Interviewer: The target is a DUF4265 domain-containing protein from Actinomycetes, possibly just one domain of it, and the binder is a 93-residue minibinder.

The target sequence: MEHATKVHVRLAVEGGWPPVAFEEVSVKALGDHLYELASPPAFANRLAVGDVVRVVHHGSPEQVWVDSIIESSGHSTVRVVFFRAAGQDSEDNLRRELVRLGAKIHETTLDGMISVDIPAEVDYEAVRTVLQEGESRNFWEFDEGAISSLHDRDA

The starting binder: SELEEKIKRLELALESFFDIYEERKEDLKGSEFEEENKKARKLRLDRIVVIGYKFGLNEGMTREEILKVLKENMKKFGVSDERVVEVVNENFN

This is the structural model for those sequences.
Amino acid sequence: MEHATKVHVRLAVEGGWPPVAFEEVSVKALGDHLYELASPPAFANRLAVGDVVRVVHHGSPEQVWVDSIIESSGHSTVRVVFFRAAGQDSEDNLRRELVRLGAKIHETTLDGMISVDIPAEVDYEAVRTVLQEGESRNFWEFDEGAISSLHDRDA
Amino acid sequence: SELEEKIKRLELALESFFDIYEERKEDLKGSEFEEENKKARKLRLDRIVVIGYKFGLNEGMTREEILKVLKENMKKFGVSDERVVEVVNENFN
Repeated sequence: MEHATKVHVRLAVEGGWPPVAFEEVSVKALGDHLYELASPPAFANRLAVGDVVRVVHHGSPEQVWVDSIIESSGHSTVRVVFFRAAGQDSEDNLRRELVRLGAKIHETTLDGMISVDIPAEVDYEAVRTVLQEGESRNFWEFDEGAISSLHDRDA
Repeated sequence: SELEEKIKRLELALESFFDIYEERKEDLKGSEFEEENKKARKLRLDRIVVIGYKFGLNEGMTREEILKVLKENMKKFGVSDERVVEVVNENFN
């Protein structure tokens, strides 16, 4: 029995971001070329934990690639890059606040960067307020990689 | 001085992004995506300029002060003074 635990996502590089052309993401197989995301992407946009995607097999050597998003989970994805000038206390405080608010932190392989899974039931306005405050104080840069309709107050 | 402290903080902020962008090179060497990532490198250097300028504005630095720091720090990566100014003009008023 074989399980695909990672699939590839091709990235659209715009304005110098992201710094790579593809990313591997963790998934759980659902059958029929469908997979459920298991980790929040560090770079890919429009994808969140629990989203169901269809894959295709492509390339030489053959890899498994996300082709389309089939179903949104209601989770959102945020990424944070901590500035060294801000020091360790700002990072420790943000991690503590995100966990308190119900977000789930995924460590990336890149020092100083985290990806954050925001479950559907979390009050995203509270999360965004914390992130925006730290950004204005030059503690970090963040981006909203995927904001679900449940978290988008203007949707 | 106060300005010197702001410059140091801006330089450390730039280093946060340099390290992130450079760490992926070894993972991709020899892969089918190596050429795409070389092309993307030029684009990510522009992003560092944008983030650095915003950082400097938040520190209360003037345009001239920020541009001097950015030009000095981006030169070693092959980004011309003219390109730094272009990127800032394209992304800020």

What is the site like?

Designer: It is mostly strands and loops, with aromatic and aliphatic side chains among charged ones. Binder helix 1 lies against target Val81, Phe83 and Leu110, while helix 2 runs from the target loop around Trp17 to Asn138. All structures and binding effects here are computed, not measured.

Interviewer: Each mutant is compared with its parent, the best design so far. What does p.Asp19Phe do in helix 1?

Designer: Predicted affinity hardly changes, so Asp19 stays. The replacement trades a salt bridge with target Arg84 for contact with target Asp111, which suggests that the bridge is dispensable.

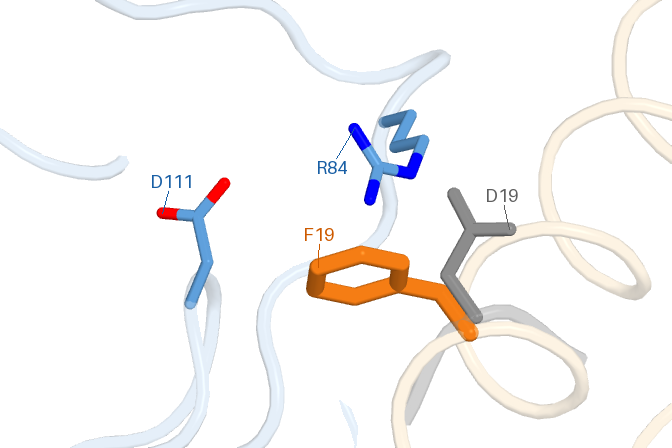
Replacement p.Asp19Phe, with the old side chain gray, the new one orange, and target Arg84 and Asp111 blue. The close-ups each come from a single predicted structure, whose polar contacts are dashed; only those that persist from model to model count as bonds in the text.

Interviewer: And p.Arg44Phe, in helix 2?

Designer: Predicted affinity increases, and this mutant becomes the parent. Arginine hydrogen-bonds to the target backbone at Gly16 and Pro19, whereas phenylalanine rests against target Trp17 and Pro19. An aromatic ring probably suits those two rings well enough to outweigh the lost bonds and some contacts lost by binder Leu43 and Arg47.

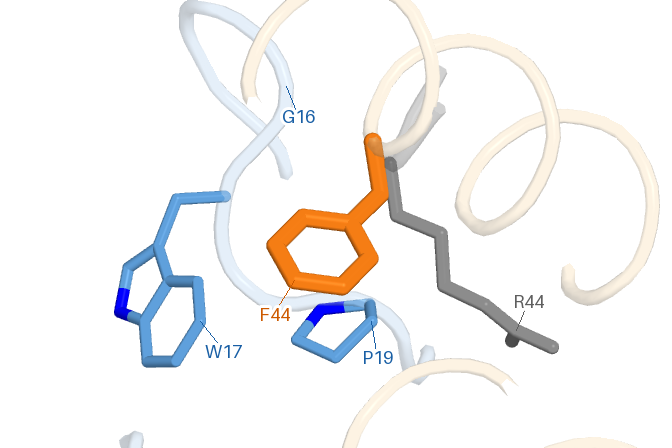
Replacement p.Arg44Phe beside target Gly16, Trp17 and Pro19.

Interviewer: What about p.Arg41Phe, a turn earlier?

Designer: Predicted affinity decreases sharply, so Arg41 remains. The arginine only grazes target Pro19, and the mutant cannot be placed reliably on the target, so the contacts leave the loss unexplained.

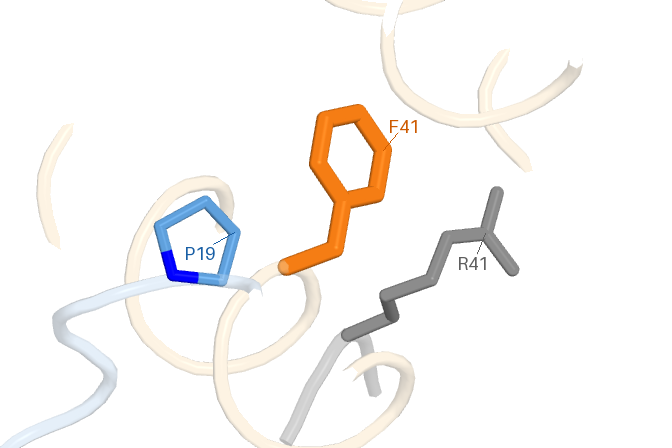
Replacement p.Arg41Phe, laid onto the parent's pose, near target Pro19.

Interviewer: How does p.Glu36Asp fare, early in helix 2?

Designer: It leaves predicted affinity about level and is not kept. The shorter acid gives up contact with target Ala21 but preserves the salt bridge to target Arg10, which may be enough.

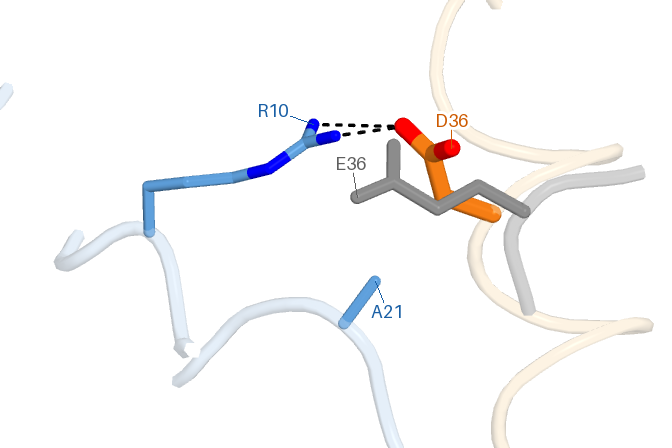
Replacement p.Glu36Asp with target Arg10 and Ala21.

Interviewer: Back in helix 1, what follows from p.Arg9Asn?

Designer: There is little change in predicted affinity, and the parent stands. Both side chains touch target Ala85, a contact that apparently needs neither arginine's length nor its charge.

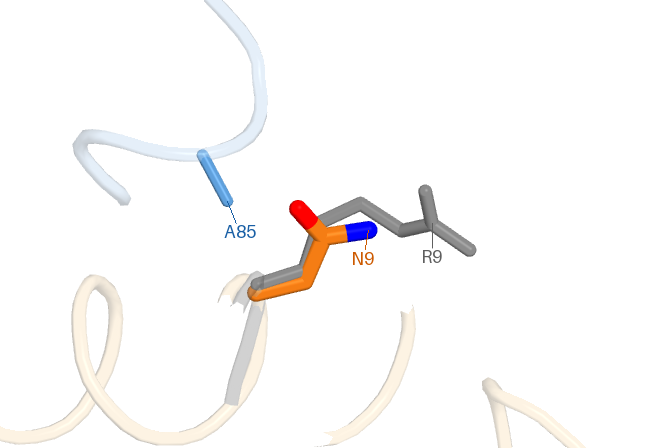
Replacement p.Arg9Asn next to target Ala85.

Interviewer: What happens with p.Phe44Lys in helix 2?

Designer: Predicted affinity decreases, so Phe44 stays. Lysine touches target Gly16 and Pro19 and restores the backbone bond to Gly16, but loses Trp17. Elsewhere, binder Arg24 and Arg47 gain contacts, while binder Glu59 loses a hydrogen bond to target Asn138. With both arginine and lysine trailing phenylalanine, this spot seems to prefer a ring to a flexible cation.

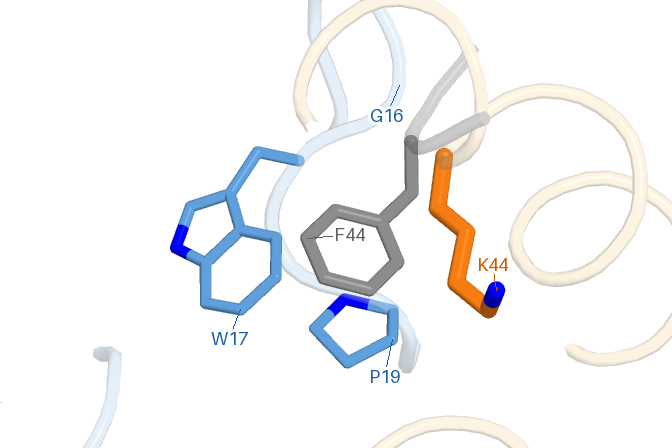
Replacement p.Phe44Lys beside target Gly16, Trp17 and Pro19.

Interviewer: And p.Ile20Met, in helix 1?

Designer: This replacement decreases predicted affinity and is dropped. Methionine keeps isoleucine's contacts with target Val81 and Leu110 and also reaches Trp17, but binder Phe17 loses target Glu141. The stiffer, branched isoleucine may simply fit better, despite its shorter reach.

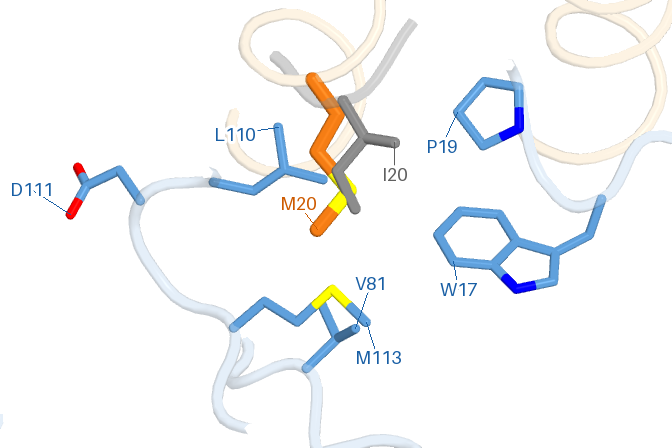
Replacement p.Ile20Met among target residues including Trp17, Val81 and Leu110.

Interviewer: What does p.Ser16Phe do, one turn away?

Designer: Predicted affinity decreases, and Ser16 is retained. Serine hydrogen-bonds to the backbone of target Arg84. Phenylalanine's ring cannot, and instead lies against target Val81, Arg84, Asp111 and Gly112. Binder Phe17, Ile20 and Glu23 all lose contacts, so its bulk may also push the helix out of place.

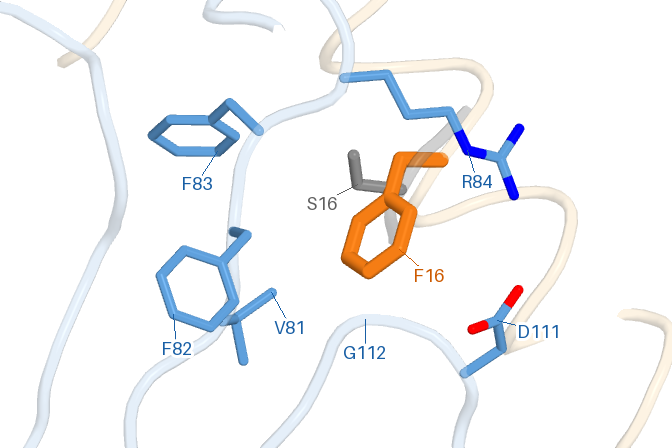
Replacement p.Ser16Phe with target Val81 through Arg84, Asp111 and Gly112.

Interviewer: How about p.Glu23Lys, further along that helix?

Designer: The mutant shows an increase in predicted affinity and takes over as parent. Both residues touch target Leu110, so the contacts offer no explanation. A positive charge might better suit a target that is acidic overall.

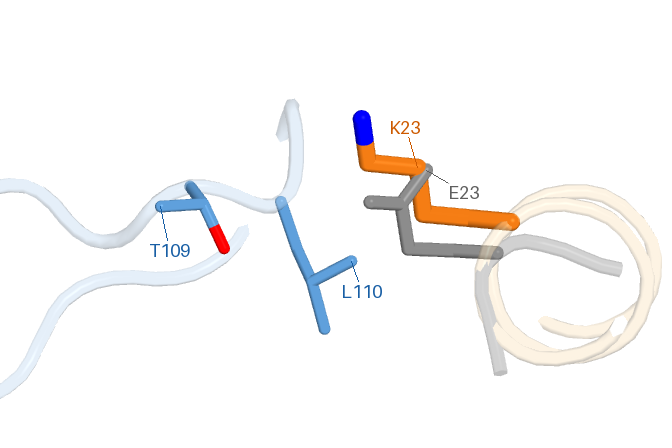
Replacement p.Glu23Lys near target Thr109 and Leu110.

Interviewer: And next door, p.Arg24Leu?

Designer: Predicted affinity increases greatly, and Leu24 is carried forward. In the parent, arginine meets target Pro19 and Val20, and leucine keeps both while adding Leu110. These partners are all nonpolar, so leucine probably fills the space between them without the cost of burying a charge.

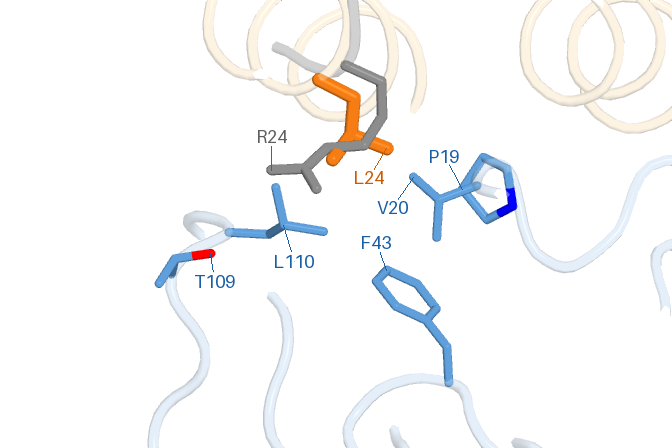
Replacement p.Arg24Leu among target Pro19, Val20, Phe43, Thr109 and Leu110.

Interviewer: What comes of p.Glu22Ser, also in helix 1?

Designer: Predicted affinity holds roughly steady, and the parent is kept. Neither residue makes lasting contact with the target.

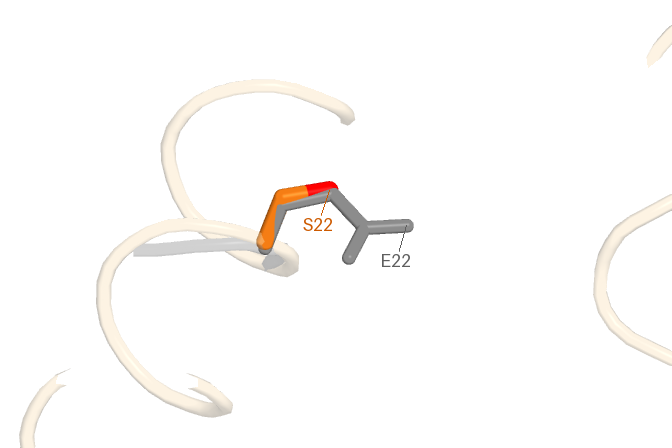
Replacement p.Glu22Ser, with no target residue near enough to draw.

Interviewer: And p.Phe55Tyr, late in helix 2?

Designer: It makes little difference to predicted affinity, so Phe55 stays. Tyrosine loses target Ala85 but still lies against target Phe83 and Asn138, and its backbone still bonds to Asn138. The shared ring seems to be what matters.

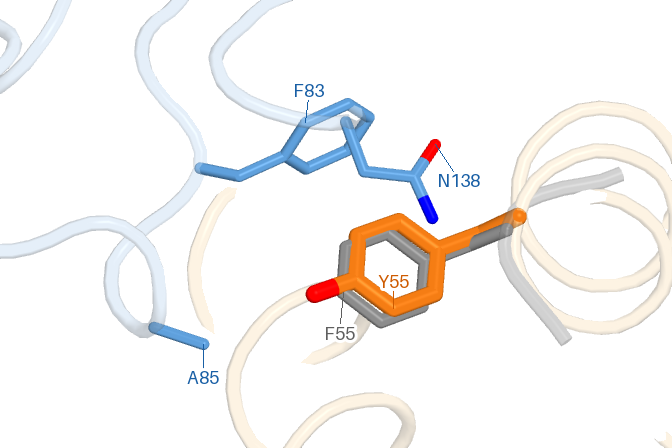
Replacement p.Phe55Tyr with target Phe83, Ala85 and Asn138.

Interviewer: What about p.Lys68Ser, in helix 3?

Designer: Predicted affinity is much the same, and Lys68 remains. The position has no stable contact with the target before or after.

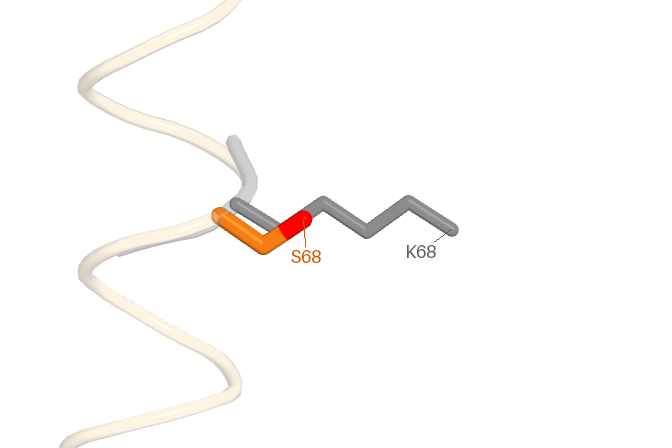
Replacement p.Lys68Ser, with no target residue close enough to show.

Interviewer: How does p.Asn37Phe fare in helix 2?

Designer: A large decrease in predicted affinity rules it out. Asparagine hydrogen-bonds to the backbone of target Ala21, whereas phenylalanine leans on target Val20. Binder Glu36 picks up target Ala21, but binder Ala40 loses target Val13 and Pro19, and binder Ser16 loses its bond to target Phe82. The small amide likely anchors a close fit that the ring disrupts.

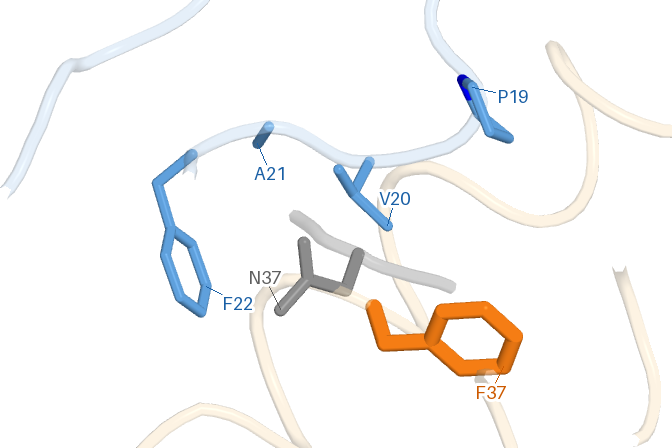
Replacement p.Asn37Phe beside target Pro19, Val20, Ala21 and Phe22.

Interviewer: What does p.Asp19Gly do in helix 1?

Designer: Predicted affinity barely moves, and the parent stands. The salt bridge to target Arg84 dwindles to a glancing touch. Binder Ser16 and Arg47 lose hydrogen bonds to the target backbone, while binder Ile51 gains target Glu141. As with phenylalanine here, the bridge appears to matter little.

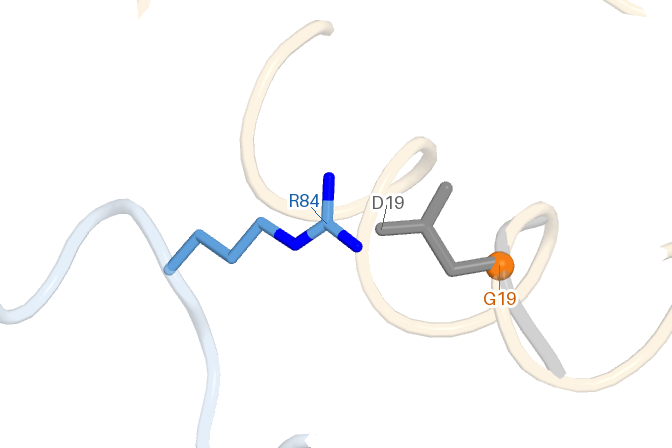
Replacement p.Asp19Gly next to target Arg84.

Interviewer: And p.Glu32Tyr, in the loop between helices 1 and 2?

Designer: No clear change in predicted affinity results, so Glu32 stays. Glutamate hydrogen-bonds to target Gln63, while tyrosine bonds to the backbone of target Ser60 and touches Ser60 and Pro61. It looks like an even trade.

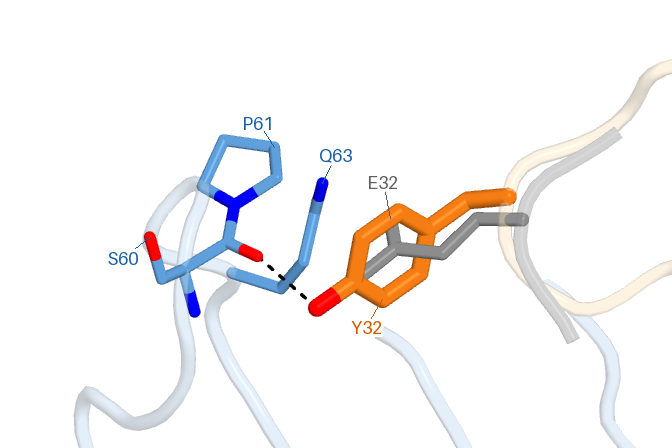
Replacement p.Glu32Tyr with target Ser60, Pro61 and Gln63.

Interviewer: Which design ranks highest overall?

Designer: The one combining p.Glu23Lys, p.Arg24Leu and p.Arg44Phe, with a large increase in predicted affinity over the start.

Its sequence: SELEEKIKRLELALESFFDIYEKLKEDLKGSEFEEENKKARKLFLDRIVVIGYKFGLNEGMTREEILKVLKENMKKFGVSDERVVEVVNENFN

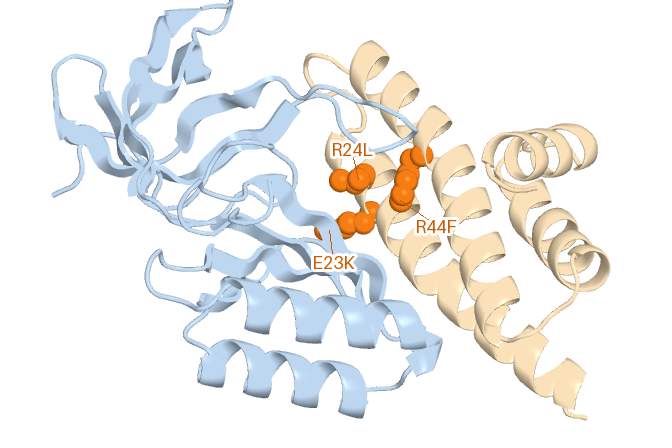
The final complex, with the target pale blue, the binder pale orange, and side chains that differ from the start as orange spheres.

Interviewer: So what does this target want from a binder?

Designer: The predictions favor nonpolar side chains against target Trp17, Pro19, Val20 and Leu110: an aromatic ring at binder position 44, leucine at 24, and isoleucine over methionine at 20. They also favor small polar residues that bond to the target backbone, namely binder Ser16 and Asn37, and lysine over glutamate at 23. Either phenylalanine or tyrosine serves at 55. Binder Phe17, Phe33 and Lys54 also line the modelled interface, though no mutant tests them.

Binder positions 9, 19, 22, 32, 36 and 68 tolerate the replacements tried. What the predictions argue against is a long, positively charged side chain at 24 or 44, and phenylalanine at 16, 37 or 41.